The target was the glycine cleavage system H protein from an unclassified Lentisphaerota bacterium, a small carrier protein involved in breaking down glycine. The site was a patch where helices, strands and loops meet, and the binder was a nanobody.

Target sequence: MAKYYLKTHEWAKIEGDEATIGISAYAAKELGDITYVELPKEGADVIVGDPIGVVESVKAASDVYSPLSGTVTAVNRNLDDDPGIVSNSPEEKGWICKLENIDLDELEDLLTEEDYQKFLKTL

Starting nanobody: QVQLQESGGGLVQAGGSLRLSCAASGRTFSLYFMGWFRKAPGKEREFVAAINLIVGKTYYADSVKGRFAFSRDNAKNTVYLQMNSLKPEDTAVYYCVATNSFFIVPTNEESYNYWGQGTQVTVSS

Co-folded model of the target and the binder:
Amino acid sequence: MAKYYLKTHEWAKIEGDEATIGISAYAAKELGDITYVELPKEGADVIVGDPIGVVESVKAASDVYSPLSGTVTAVNRNLDDDPGIVSNSPEEKGWICKLENIDLDELEDLLTEEDYQKFLKTL
Amino acid sequence: QVQLQESGGGLVQAGGSLRLSCAASGRTFSLYFMGWFRKAPGKEREFVAAINLIVGKTYYADSVKGRFAFSRDNAKNTVYLQMNSLKPEDTAVYYCVATNSFFIVPTNEESYNYWGQGTQVTVSS
């Protein structure tokens, strides 16, 4: 099980040909208290780099960009009632959606967790 | 630790064009946004345009849409603002801006922590 990141601060956790998608702890900290999440639609086909949702806080709103191409097979409906889960558990319970039929060749363009941590130190 | 240097301002007749340049130096690899604000006499400073350097998305004030266009030269850490169909209302000091923050409101001047010294653009009728 490996986790990869975009410079736009999304993560993808890979298990076989399935990926779980969310925003990093860094993004959650920088956004502050999340007040609203716009989830993607189940069944949608997405392309790597597409905006697939929105996270909003009292201070900003940001598109969520997909780290990978694939088909949205699940969304985290708990975020409809409690978007604060993203603030409190961004890299675990605060997942946004799951993709299947992912293209594993696209992982080459993502940051490993180690490279993402190095990237964060440059900010 | 980022310095911004504007150039390309000047005097031009209405309907004319100018191309502003902003060269960034120092710790530029961490920049997420660059953009432009302007200050006209008697008016508050206002947003003109911005670009997200990572995803390439551009933002324009309504008053300049269709007339102004961004481009960039990543090898030189330089962004350009092509200003066409200039009007006397475009007369202002234009400031290049930048930030290393990703989660910003691009149209809000408080989002930007690096500012150039400004270049004067004067559009005569």

On the target, the site included K7, T8 and H9 near the N-terminus, the helical residues A27, E30 and L31, a loop carrying G49 and P51, and the stretch from A60 to Y65. Numbering runs sequentially along each chain and follows no antibody scheme.

Every structure and every mutation's effect described here was inferred from a computer prediction, and none was measured. The starting nanobody could not be placed reliably on the target, so its residues had no known contacts.

Round 1 changed the nanobody's S to L at position 30 in CDR1 and F to Y at position 103 in CDR3. The pair underperformed the start in silico. With a greasier side chain in one loop and an extra hydroxyl in the other, the placement remained uncertain.

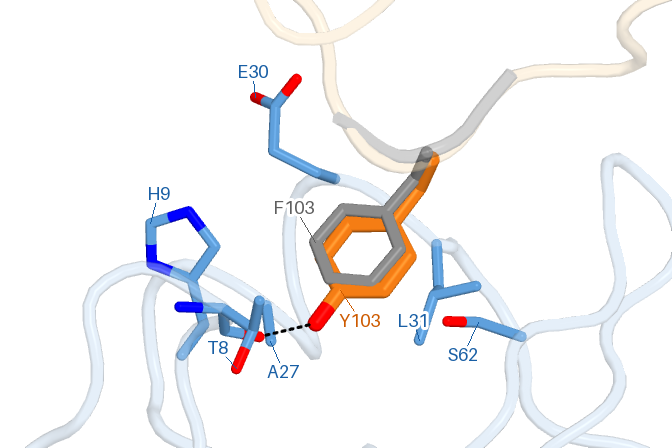
F to Y at position 103 near target A27, E30 and L31, with the old side chain gray, the new one orange and target residues blue. The close-ups each come from a single predicted structure, whose polar contacts are dashed; the description keeps to bonds found in a majority of the models.

Round 2 returned to the start with two CDR1 mutations, F to Y at position 29 and Y to R at position 32. It came out behind in the prediction, again without a dependable structure to explain why.

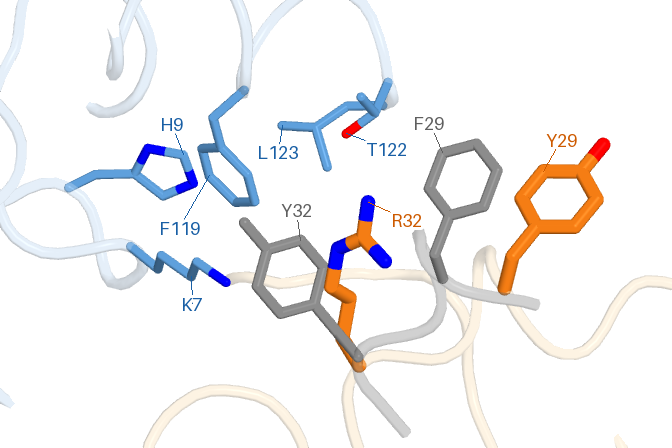
F to Y at position 29 and Y to R at position 32, with target K7, H9 and F119.

Round 3 combined V to I at position 55 in CDR2 with F to L at position 103. Together these hydrophobic swaps were predicted to be damaging, and the nanobody still had no settled position.

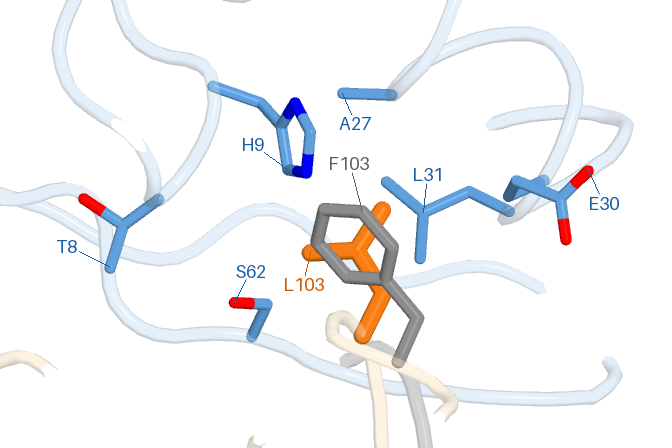
F to L at position 103, with target A27, E30, L31 and S62.

In round 4, CDR1 took R to Q at position 27 and Y to D at position 32. The prediction was about level with the start, which was kept. Neither new residue touched the target consistently.

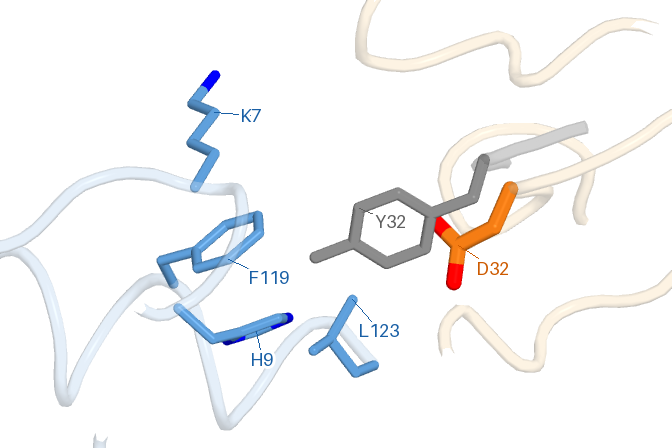
Y to D at position 32, with target K7, H9 and F119.

Round 5 paired K to H at position 57 in CDR2 with F to L at position 103. It outperformed the start by a wide margin in silico and became the best design so far. An interface now appeared: the binder's H57 lay against target P51, and its L103 nestled among target E30, L31 and A60. Rings often stack well on proline, and leucine suits a small hydrophobic patch. The leucine had not been enough alongside I55 in round 3, but neither mutation was tested alone, so they shared the credit.

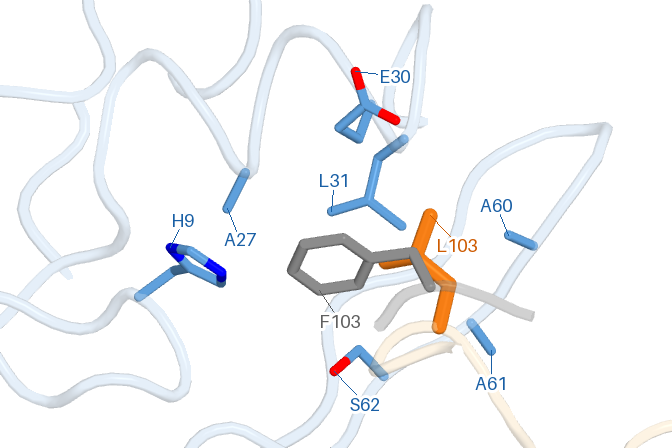
F to L at position 103, with target E30, L31 and A60.

Building on that design, round 6 changed F to W at position 102 and P to Y at position 106, both in CDR3. F102 had touched target H9, Y26, A27 and E30, with a backbone hydrogen bond to S62, while P106 had no lasting contact. The variant came out far behind in the prediction. W102 gave up Y26 and the S62 bond, the binder's Y32 lost a hydrogen bond to target H9, and Y106 gained nothing. Those losses may have mattered, or the proline may have been holding the loop in shape.

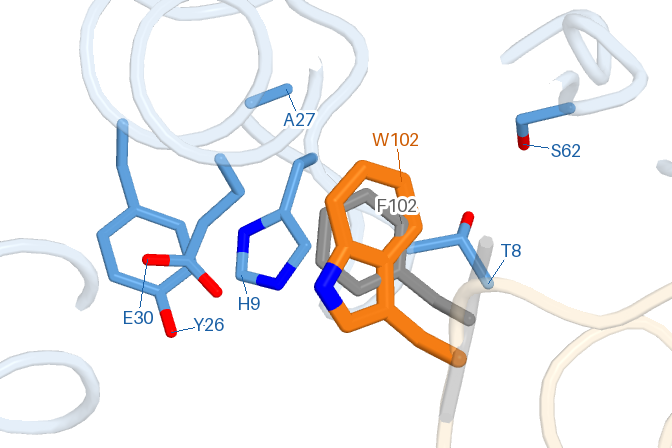
F to W at position 102, with target H9, Y26, A27 and E30.

Round 7 tried Y to H at position 32 alone. The tyrosine had rested on target T8 and hydrogen-bonded to H9 and the backbone of K7. The swap was predicted to be severely damaging, and the nanobody could no longer be placed reliably. Histidine is also aromatic and polar, but probably lacked the reach.

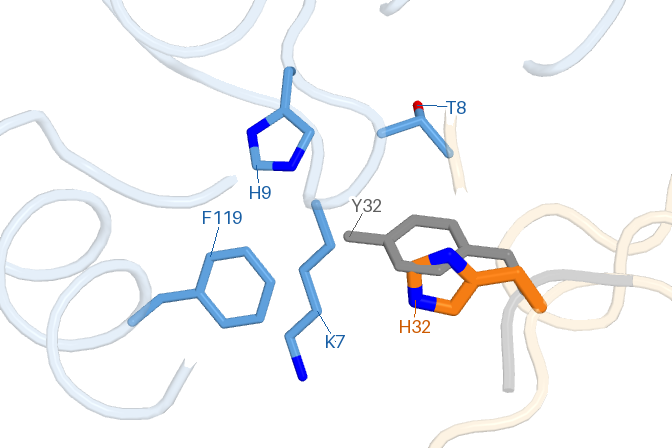
Y to H at position 32, with target K7, T8 and H9.

Round 8 replaced the same tyrosine differently, with Y to Q at position 32. This underperformed the best design so far in silico. Q32 only grazed target K7 and T8, suggesting that a flexible amide could not stand in for a broad ring tipped with a hydroxyl.

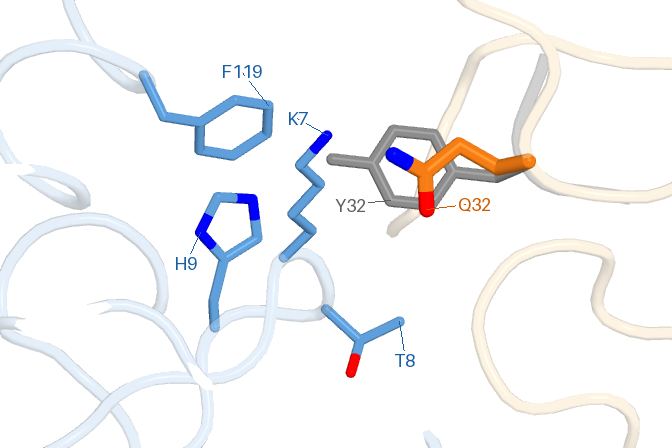
Y to Q at position 32, with target K7, T8 and H9.

Round 9 made F to Y at position 33 in CDR1 and Y to D at position 59 in CDR2. F33 had brushed target Y65, and Y59 had hydrogen-bonded to target D63 and Y65. The pair fell far behind in the prediction, leaving no trustworthy complex. A short acidic side chain facing D63 could have been repelled, though the added hydroxyl at 33 may also have contributed.

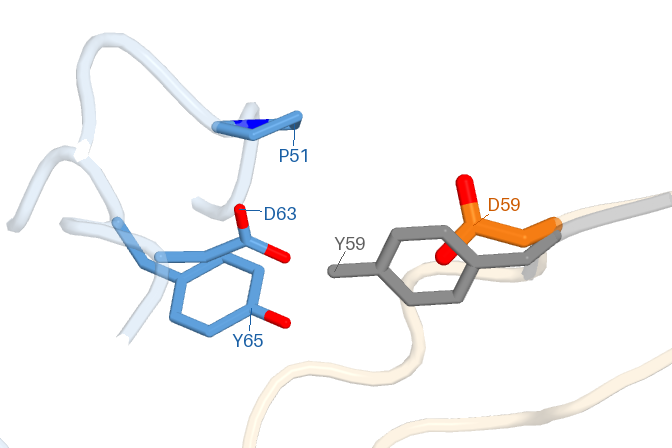
Y to D at position 59, with target P51, D63 and Y65.

Round 10 mutated both hydrogen-bonding tyrosines, Y to N at position 32 and Y to I at position 59, which had engaged target K7 to H9 and target D63 and Y65, respectively. In silico it underperformed badly, and the placement became uncertain. Asparagine is short and isoleucine's side chain cannot hydrogen-bond, so both anchors were plausibly lost.

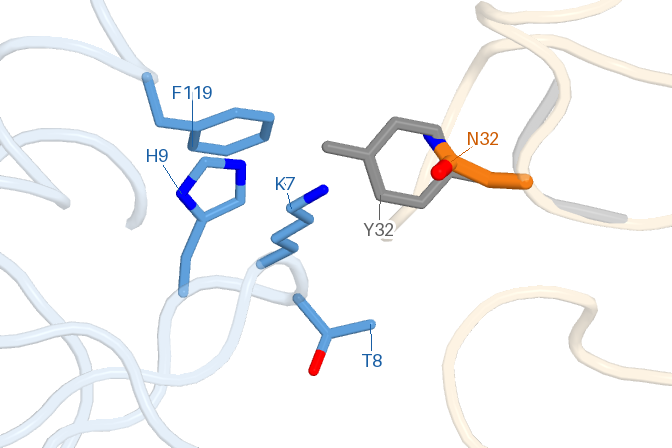
Y to N at position 32, overlaid on the earlier design's pose, with target K7, T8 and H9.

In round 11, Y to L at position 32, facing target K7 to H9, came with L to I at position 103, facing target E30, L31 and A60. The combination was predicted to be very damaging. I103 kept the same neighbors, while L32 leaned on K7 without hydrogen bonding. The binder's I54 also reached target K7, and its F102 reached L31 and S62, but this extra packing apparently did not make up for the missing tyrosine.

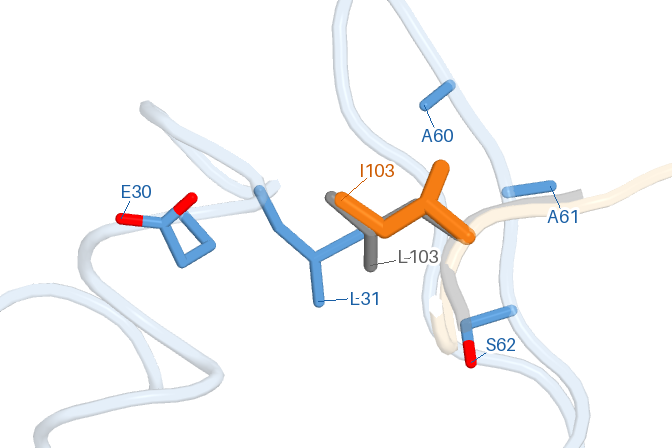
L to I at position 103, with target E30, L31 and A60.

Round 12 revisited those two contact points with Y to S at position 32 and L to K at position 103. It came out far behind in the prediction, with no dependable docking. Serine was probably too small to span the tyrosine's contacts, and lysine would have brought a charge to a largely hydrophobic spot, even with target E30 nearby.

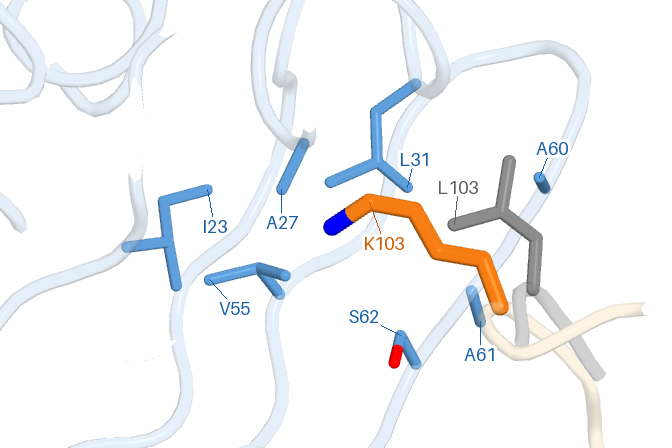
L to K at position 103, overlaid on the earlier design's pose, with target A27, L31 and A60.

Round 13 changed only F to W at position 33, where the phenylalanine had lightly touched target Y65. The variant underperformed sharply in silico and lost its defined placement. So faint a contact hardly explained this, but the larger ring may have crowded neighboring binder residues.

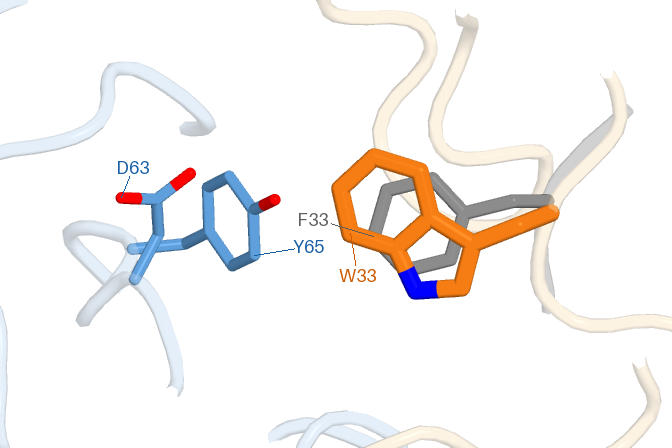
F to W at position 33, with target D63 and Y65.

Round 14 brought back F to W at position 102, now with V to S at position 105. F102 had sat against target H9, Y26, A27 and E30 and bonded to S62, while V105 had skimmed target A61. The pair was predicted to be advantageous and became the best design so far. W102 touched H9, A27 and E30, S105 made no stable contact, and the binder's L103 extended to target S62. The bonds from binder 102 to S62 and from binder Y32 to H9 disappeared, just as in round 6. That pointed to the proline's replacement as the likelier problem there, although neither mutation here could be credited alone.

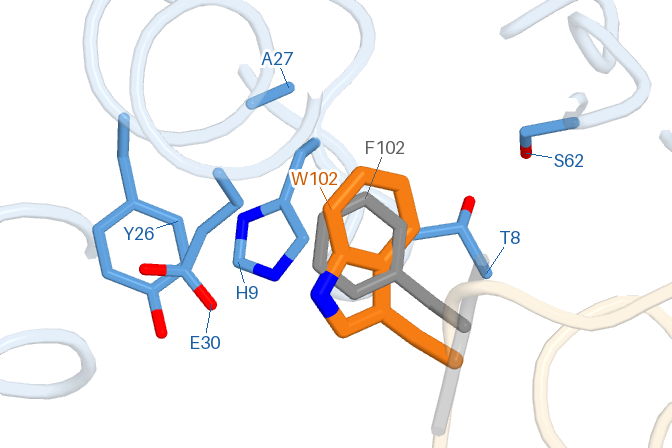
F to W at position 102, with target H9, A27, E30 and S62.

From this design, round 15 changed F to D at position 29, a CDR1 residue with no consistent target contact. It came out ahead in the prediction and was carried forward. D29 did not engage the target either, so contacts offered no explanation. An effect on the shape of CDR1 was one possibility.

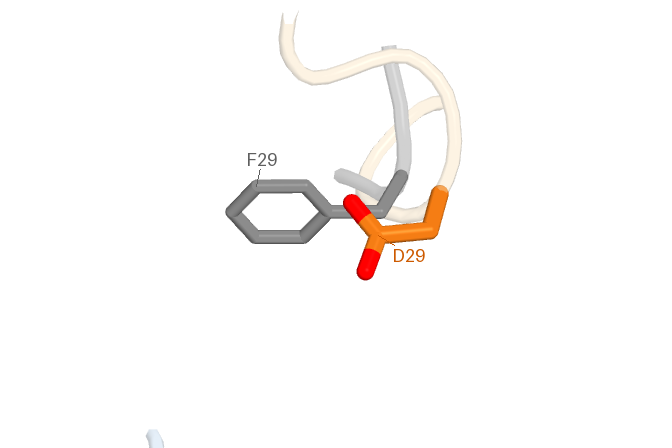
F to D at position 29, with no target residue close enough to be drawn.

Round 16 tested Y to R at position 59, where the tyrosine had hydrogen-bonded to target D63 and Y65. Arginine underperformed the best design so far in silico. It formed a salt bridge with D63, and the binder's H57 picked up contact with Y65, but the hydrogen bond from 59 to Y65 was gone. A rigid ring serving both partners seemed to suit this spot better than a flexible charge serving one.

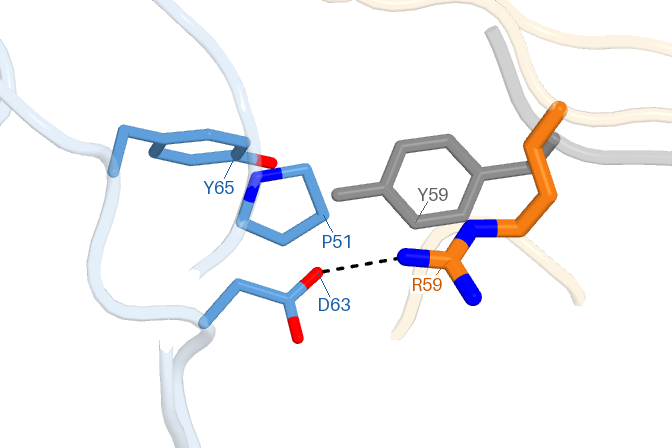
Y to R at position 59, with target P51, D63 and Y65.

Round 17 made Y to R at position 32, where the tyrosine had lain against target K7 and T8 and bonded to the K7 backbone. This was predicted to be highly damaging, and the docking became unreliable. As with the other replacements here, the tyrosine's fit was probably lost, and a positive charge beside K7 may have added to the cost.

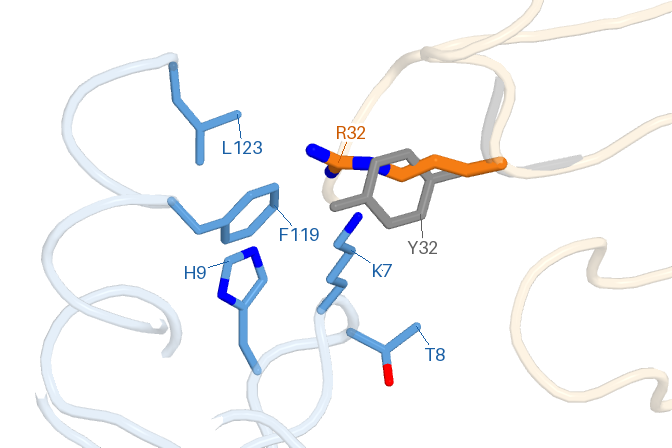
Y to R at position 32, overlaid on the earlier design's pose, with target K7, T8 and H9.

Round 18 changed N to Q at position 52 in CDR2, where the asparagine had both touched and hydrogen-bonded to target Y65. The variant came out behind in the prediction. Q52 kept the contact but lost the bond, probably because the extra carbon pushed its amide out of position.

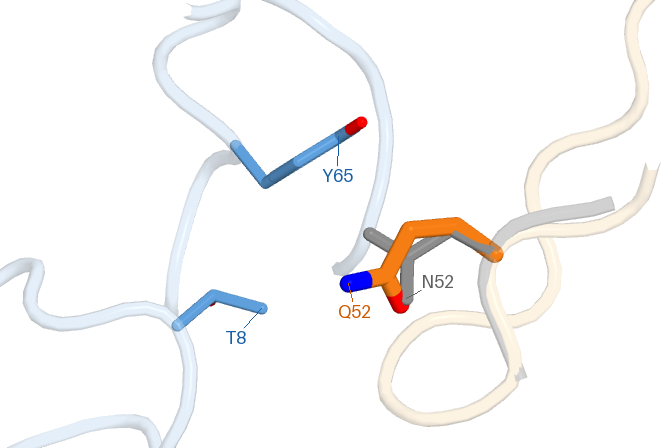
N to Q at position 52, with target T8 and Y65.

The best design overall came from round 15. It carried F to D at position 29, K to H at 57, F to W at 102, F to L at 103 and V to S at 105. It far outperformed the start in silico, and its interface was predicted with confidence.

Final nanobody: QVQLQESGGGLVQAGGSLRLSCAASGRTDSLYFMGWFRKAPGKEREFVAAINLIVGHTYYADSVKGRFAFSRDNAKNTVYLQMNSLKPEDTAVYYCVATNSWLISPTNEESYNYWGQGTQVTVSS

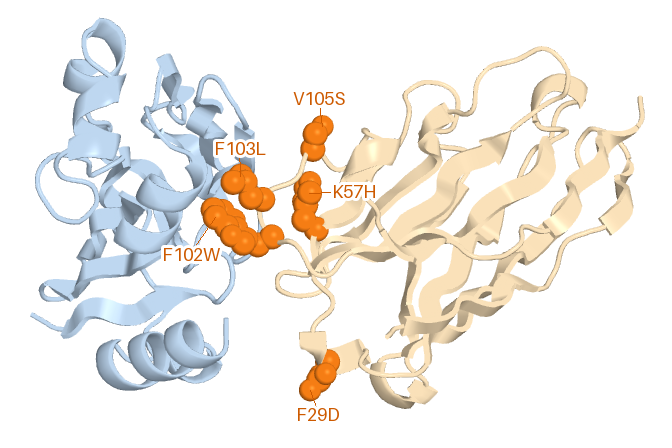
The whole final complex, with the target pale blue, the binder pale orange and side chains that differ from the start as orange spheres.

For this target, the predictions favor a binder with tyrosine at position 32, lying along target K7 and T8 and bonding to the K7 backbone. Around target Y65, they favor a short amide at binder position 52 and a tyrosine at 59 that also reaches D63. In the modelled complex, the binder's I54 adds hydrophobic contact with target T8, its V55 with G49 and Y65, and its H57 ring with P51. CDR3 supplies a large aromatic at 102 against target H9, A27 and E30, and a leucine at 103 against E30, L31, A60 and S62.

The predictions argue against replacing either anchoring tyrosine, even for a salt bridge, and against lengthening the binder's residue 52 or enlarging residue 33. Less certainly, since these mutations came in pairs, they discourage a charge at 103 and losing the proline at 106.